# Reading a minibinder interface with LytR

The starting design is a 93-residue helical minibinder that rests its third and fourth helices, and the loop between them, against the response regulatory domain of Staphylococcus aureus LytR.

Target: KALIIDDEPLARNELTYLLNEIGGFEEINEAENVKETLEALLINQYDIIFLDVNLMDENGIELGAKIQKMKEPPAIIFATAHDQYAVQAFELNATDYILKPFGQKRIEQAVNKVR

Starting design: SDEDDYTDEESVAFIEEELDEFEALRAAGAVTEEYLRRLATRLRRLAKGRPEIRNIIEGIREFAPIDDDEVHRVLANFLRRAIRHLRRRIANR

A model of the two together, with the target as the first chain:
Amino acid sequence: KALIIDDEPLARNELTYLLNEIGGFEEINEAENVKETLEALLINQYDIIFLDVNLMDENGIELGAKIQKMKEPPAIIFATAHDQYAVQAFELNATDYILKPFGQKRIEQAVNKVR
Amino acid sequence: SDEDDYTDEESVAFIEEELDEFEALRAAGAVTEEYLRRLATRLRRLAKGRPEIRNIIEGIREFAPIDDDEVHRVLANFLRRAIRHLRRRIANR
């Protein structure tokens, strides 16, 4: 089960397509802001989340830090157009940090780290 | 068992009292992980026949370690949604 967190519909659609090509996901859900992300996490258990750093209403690094404090946190893969947050992603133990535009091989490499 | 045969009316009253306490603690900045774990345990009494309550219980347990008011606000909103759901069910009988 995966959650895609990005406020841009085209980015979510592209990533959903790539994850379906890779396969192995029982369900792929989406959220476009912090509130929707927290609501999805409250209701569902995810193995992987894909988190954009620049969300309209909050910094994705801060959201990632909150998520890592959960009792059983999901693996966090940052997927963003910005390269300046990679150190912060590493400091909060993100599984991977991927730059847009997405390549299938790069996404598959990140997913394989969760296995 | 910890799951009892609460009516919907009794469940609304139960959740309303728990929400009043939770909101008072939120306003005081006094929500703790221990409080949230105990809240989840108390809510189990309502879980029979109510999958939405089971989901909230699990969410509370997952979020309990997070000391953040935005997270706490999301939890409070889910309790409010549970009350609204049960009230609609009562009204439709």

The binder's Phe63, Val71, Val74, Leu75 and Phe78 cover a hydrophobic patch formed by the target's Leu38, Leu41, Leu42, Ile43 and Met70. Charged target residues line its rim, including Lys35, Glu39, Lys66 and Glu72. All structures and effects here come from a prediction model and its assessment of the interface, not from measurement.

## Round 1: D4E/F14E

What do glutamates do in the binder's opening loop and helix 1?

Prediction: Computed affinity is essentially unchanged, so the starting design stays. Neither position has a steady target contact before or after.

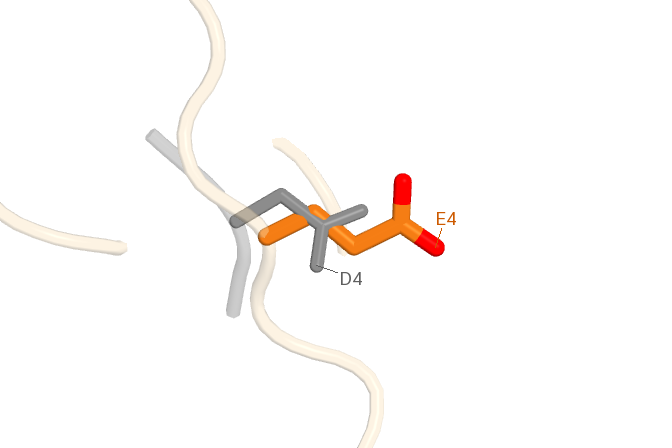
D4E, with no target residue near enough to draw; close-ups show old side chains gray, new ones orange and target residues blue. Here and below, any dashes link polar atoms that lie close in one sampled model; some don't hold up in repeat predictions, and the text doesn't count them.

## Round 2: N55M/F63I/L75Y/R81H

How does the design respond to these mutations across helices 3 and 4?

Prediction: The modelled interaction gets much weaker. Phe63 and Leu75 sat against target Leu42, and Arg81 paired with target Glu39. The variant cannot be placed reliably, so a disrupted hydrophobic fit is only an inference.

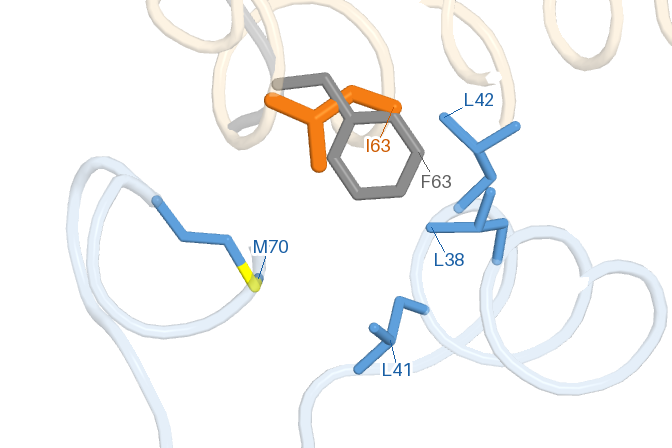
F63I with target Leu38, Leu41, Leu42 and Met70.

## Round 3: G59L/F63K

What if helix 3 takes a leucine and a lysine?

Prediction: Computed affinity decreases sharply, and the binder's position becomes uncertain. Lysine would bring charge into the hydrophobic site of Phe63, while leucine may crowd target Leu42, which Gly59 only grazed.

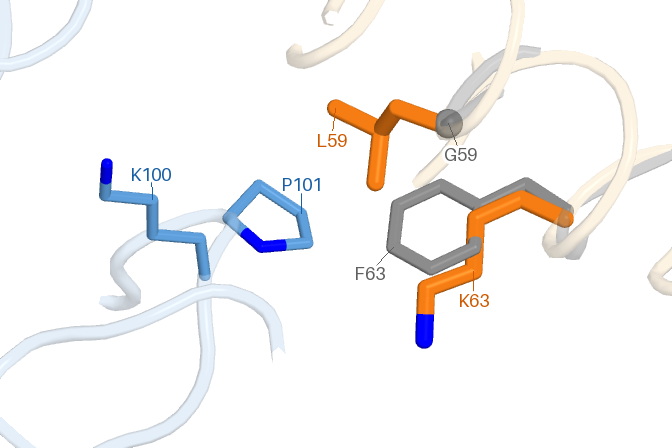
G59L/F63K, with the old binder overlaid on the new pose, beside target Lys100 and Pro101.

## Round 4: N55M/E62Q/I66Y/L75W

Suppose aromatic rings enter the loop and helix 4 while helix 3 also changes?

Prediction: The set is computed to be strongly unfavorable, with no dependable bound structure. The rings may be too large for the spaces where Ile66 met target Met70 and Leu75 met target Leu42.

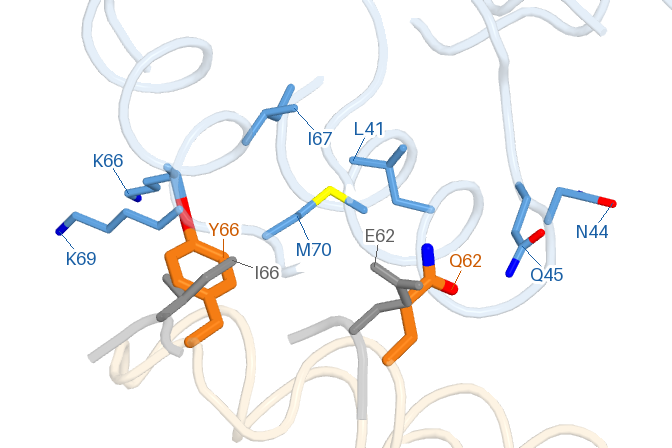
E62Q/I66Y with target residues including Gln45, Lys66, Lys69 and Met70.

## Round 5: E62H/I66E/E70M

What comes of redistributing charge around the connecting loop?

Prediction: Modelled binding is weaker. Glu66 loses the packing that isoleucine made with target Lys66, Lys69 and Met70. New contacts, including binder His62 with target Gln45 and binder Met70 with target Leu38, apparently do not compensate.

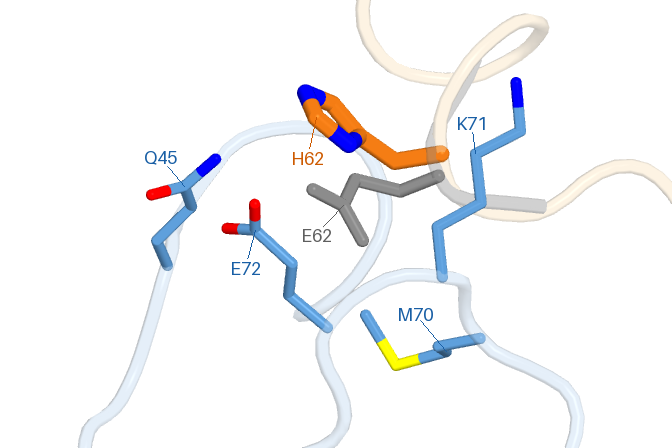
E62H with target Gln45, Met70, Lys71 and Glu72.

## Round 6: I60V/E62Q

How does helix 3 fare with an isoleucine shortened and an acid turned into an amide?

Prediction: Computed affinity increases, making this the best design so far. Glu62 placed a negative charge beside target Glu72. Neutral Gln62 keeps the backbone hydrogen bonds, adds a hydrogen bond to that glutamate and lies against target Met70. Position 60 has no steady target contact, so glutamine is the likelier cause.

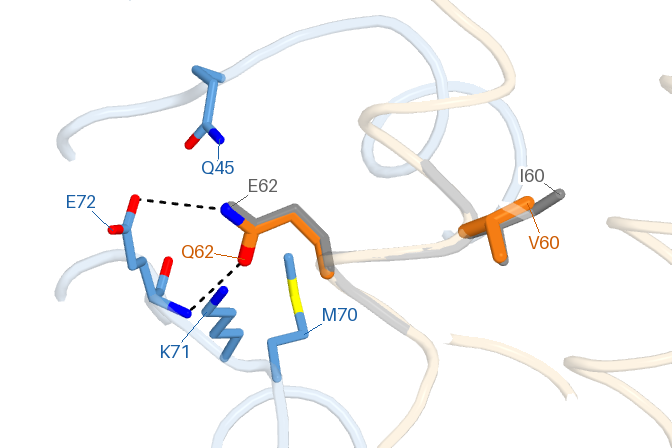
I60V/E62Q with target Gln45, Met70, Lys71 and Glu72.

## Round 7: I56L/G59E/F63I/L75W

What happens when three hydrophobic side chains are reshaped and a glycine becomes glutamate?

Prediction: The mutations are predicted to diminish binding greatly. All four original residues touched or brushed target Leu42, suggesting a snug fit there. The variant has no trustworthy pose to show which mutation matters.

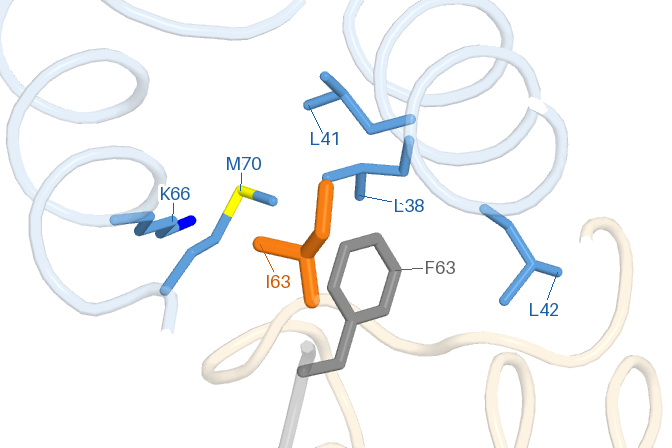
F63I with target Leu38, Leu41, Leu42, Lys66 and Met70.

## Round 8: Q62D/F63Y/V71S/R81K

How does a more polar binding face behave?

Prediction: The modelled interaction gets weaker. Asp62 returns negative charge beside target Glu72, and Tyr63 loses target Met70. Ser71 scarcely reaches target Leu38, and Lys81 drops the salt bridge to target Glu39. Any of these could contribute.

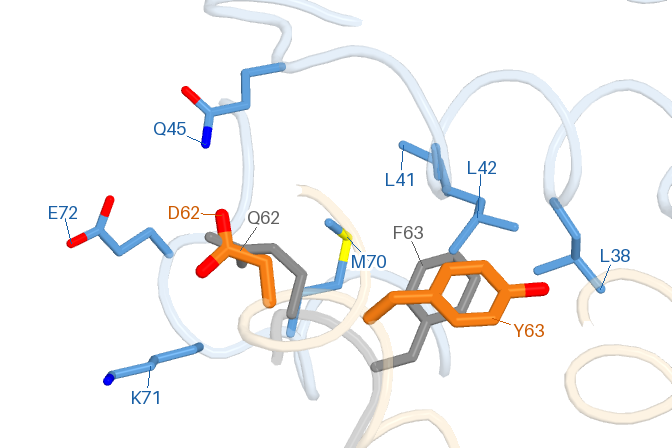
Q62D/F63Y with target residues including Leu42, Met70 and Glu72.

## Round 9: P65D/I66T/F78V

What does a more polar loop do alongside a smaller side chain in helix 4?

Prediction: The combination is predicted to boost binding and is carried forward. Val78 meets target Glu39, Leu42 and Ile43, as phenylalanine did, while Thr66 gives up most of isoleucine's packing. Binder Asn55 and Glu58 now reach target Ile43 and Gln45, respectively, perhaps because the smaller valine lets helix 3 settle closer.

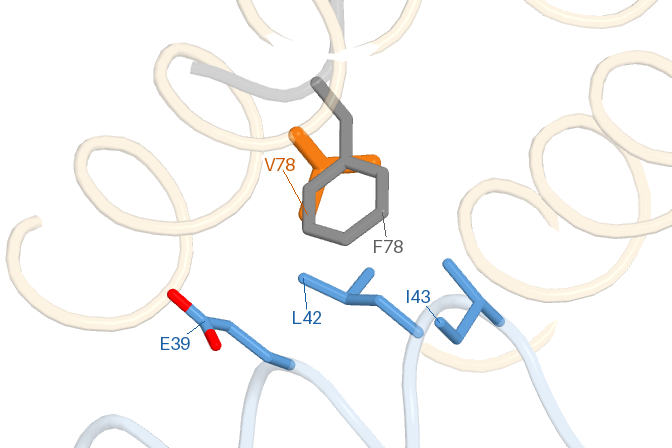
F78V with target Glu39, Leu42 and Ile43.

## Round 10: D65P/T66I

What if the original loop returns while Val78 stays?

Prediction: Computed affinity holds about level, although Pro65 now rests on target Lys71 and Ile66 regains target Lys69 and Met70. This points to F78V as the source of the previous gain. The best design so far keeps Asp65 and Thr66.

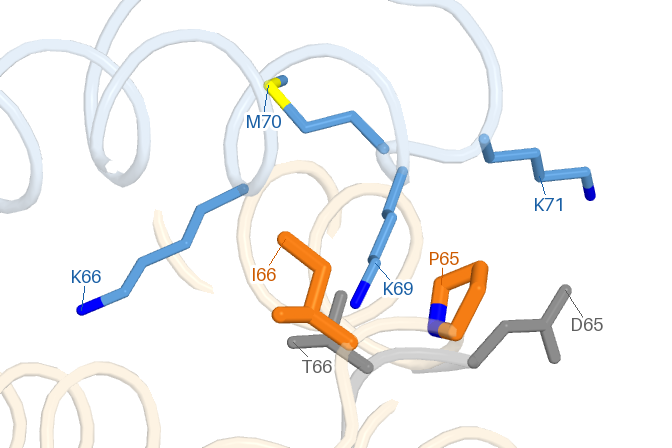
D65P/T66I with target Lys66, Lys69, Met70 and Lys71.

## Round 11: V71I/R81L

What follows from making helix 4 more hydrophobic?

Prediction: Modelled binding is about the same, and neither mutation is kept. Ile71 contacts target Leu38 just as valine did. Leu81 forfeits the salt bridge to target Glu39, a loss possibly offset by a new hydrogen bond from binder Asn77.

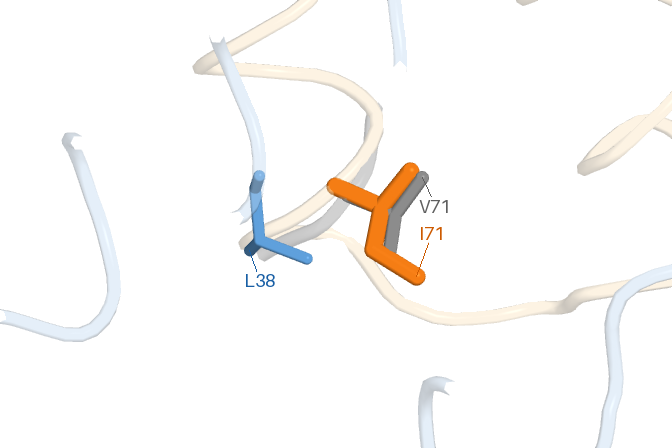
V71I with target Leu38.

## Round 12: I53V/N77D/H85R

How do new charges in helix 4 combine with a valine in helix 3?

Prediction: The set is computed to be roughly neutral and is not retained. Asp77 turns a glancing contact with target Lys35 into a salt bridge but also sits near target Glu39, so attraction and repulsion may cancel. Positions 53 and 85 stay off the interface.

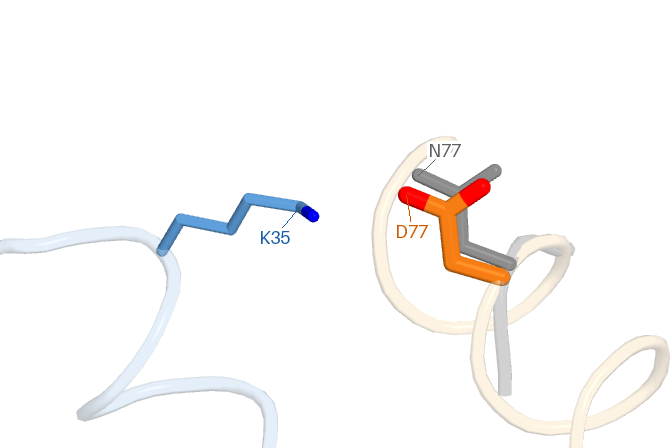
N77D with target Lys35.

## Round 13: I56M/G59R/R61D/E70D

What if helix 3 gains a methionine and a new charge pattern, and an acid in helix 4 is shortened?

Prediction: Computed affinity decreases steeply, leaving no reliable placement. Gly59 lay close to target Leu41 and Leu42, a plausibly poor setting for bulky, charged arginine. Shortening Glu70 might also cost its salt bridge to target Lys66.

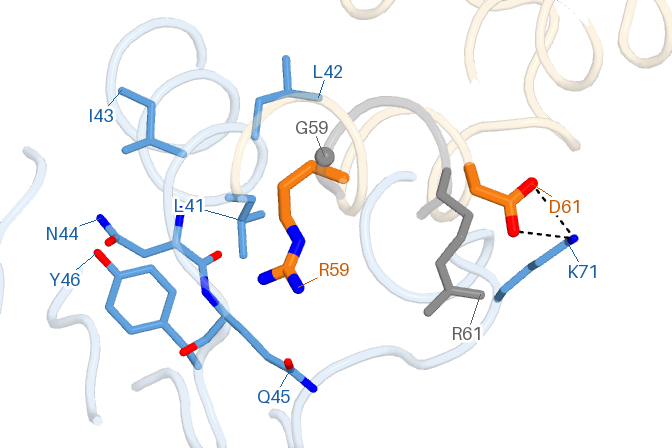
G59R/R61D with target residues including Leu41, Leu42 and Lys71.

## Round 14: D4E/D20A/E52L/N77D

What happens when two earlier mutations are joined by the removal of acids from helices 1 and 3?

Prediction: The modelled interaction gets stronger, and all four are kept. Leu52 packs against target Ile43, where glutamate made no steady contact, and binder Asn55 gains a hydrogen bond to that isoleucine's backbone. Asp77 pairs with target Lys35, while Arg81 loses its bridge to target Glu39. D4E and N77D previously appeared in neutral sets and position 20 is off the interface, so E52L is the likeliest contributor, though it is not tested alone.

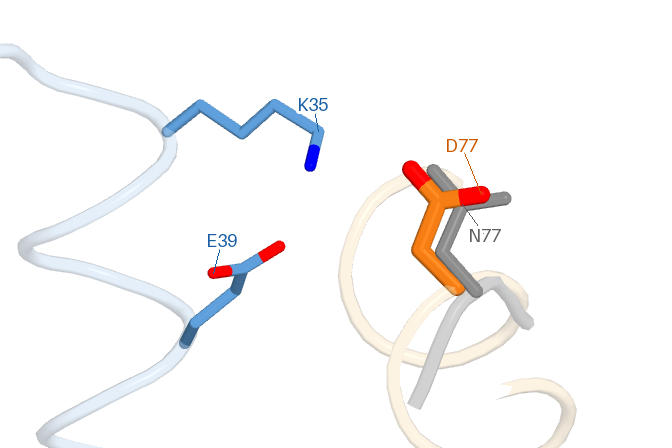
N77D with target Lys35 and Glu39.

## Round 15: D68E/V74L

What does one extra carbon do at each of these loop and helix 4 positions?

Prediction: Modelled binding is far weaker. The acid at 68 switches from target Lys66 to Lys69, Leu74 loses valine's contact with target Leu42, and binder Glu70 and Val71 come away from target Leu38. The longer leucine may prop helix 4 off the surface.

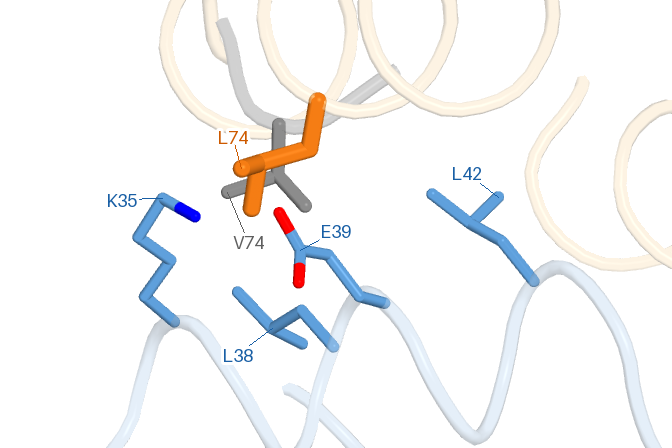
V74L with target Lys35, Leu38, Glu39 and Leu42.

## Round 16: R61E/F63M/V71I

How do a charge reversal and a methionine in helix 3 work with an isoleucine in helix 4?

Prediction: The trio is computed to be unfavorable. Glu61 loses arginine's salt bridge to target Glu72, and Gln62 loses its hydrogen bond to the same side chain. Met63 and Ile71 keep their predecessors' partners, so the polar losses may matter, though methionine could also fill its site less well.

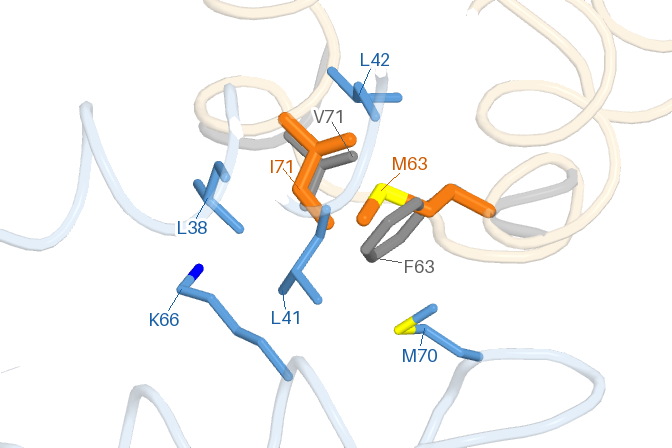
F63M/V71I with target Leu38, Leu41, Leu42, Lys66 and Met70.

## Round 17: G59F/R61Y/Q62N/L75I

Suppose helix 3 takes two rings and a shorter amide, with a leucine isomer in helix 4?

Prediction: Computed affinity decreases greatly, and no convincing pose emerges. Phenylalanine may not fit where Gly59 approached target Leu41 and Leu42. The set also replaces Arg61 and Gln62, both of which engaged target Glu72.

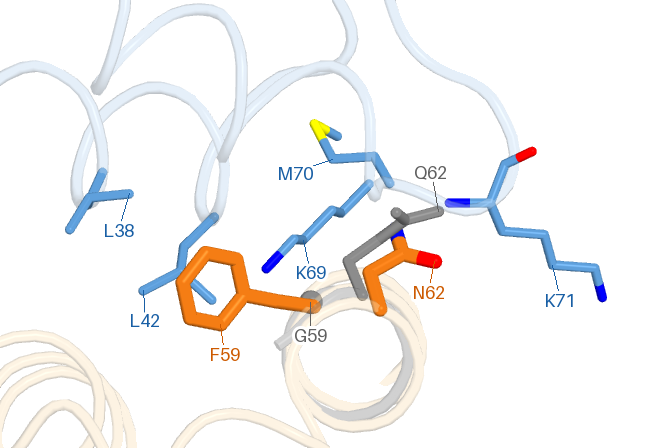
G59F/Q62N, with the old binder overlaid on the new pose, beside target Leu38, Leu42, Lys69, Met70 and Lys71.

## Round 18: F63M/D69E/V74T/R81K

What is the effect of four fairly conservative mutations in helices 3 and 4?

Prediction: Together they are predicted to diminish binding. Met63 retains phenylalanine's partners and Lys81 bridges to target Glu39, but Thr74 sets a hydroxyl near the hydrophobic patch and no longer reaches target Lys35. Leu75 leaves target Leu42 and Gln62 loses a hydrogen bond to target Glu72, suggesting a looser fit.

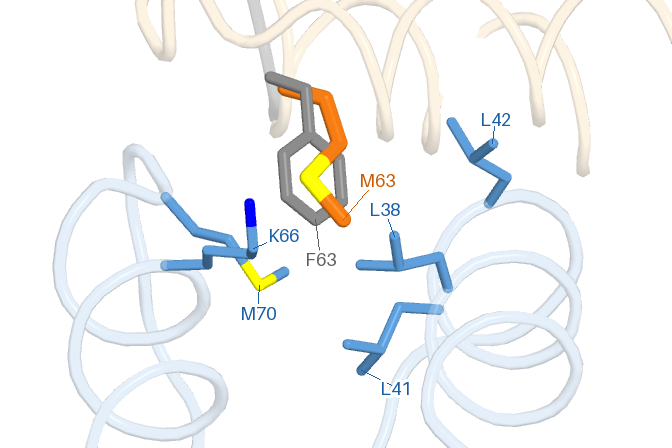
F63M with target Leu38, Leu41, Leu42, Lys66 and Met70.

## The final design and what LytR wants

The best design overall comes from round 14 and carries D4E/D20A/E52L/I60V/E62Q/P65D/I66T/N77D/F78V. Its predicted binding is far stronger than the start's, and its interface is modelled with confidence.

Final design: SDEEDYTDEESVAFIEEELAEFEALRAAGAVTEEYLRRLATRLRRLAKGRPLIRNIIEGVRQFADTDDDEVHRVLADVLRRAIRHLRRRIANR

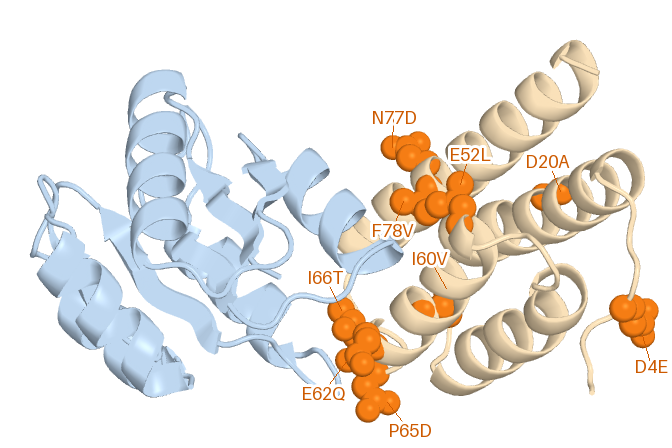
The final complex, with the target pale blue, the binder pale orange and side chains that differ from the start as orange spheres.

The predictions favor closely fitted hydrophobic side chains over the target's central patch: Phe63 against target Leu41, Leu42 and Met70, with Val71, Val74, Leu75 and Val78 along helix 4 and Leu52 reaching target Ile43. Valine is preferred to phenylalanine at 78. At the rim, they favor neutral Gln62 and positive Arg61 near target Glu72, with Asp68 and Glu70 facing target Lys66. Binder positions 65, 66 and 81 appear to allow some variation.

Every set that replaces Gly59, Phe63, Val74 or Leu75 has weaker predicted binding, although each of those mutations comes with others. The predictions therefore favor keeping these residues, avoiding extra bulk or charge over the hydrophobic patch, and keeping acids out of binder positions 61 and 62.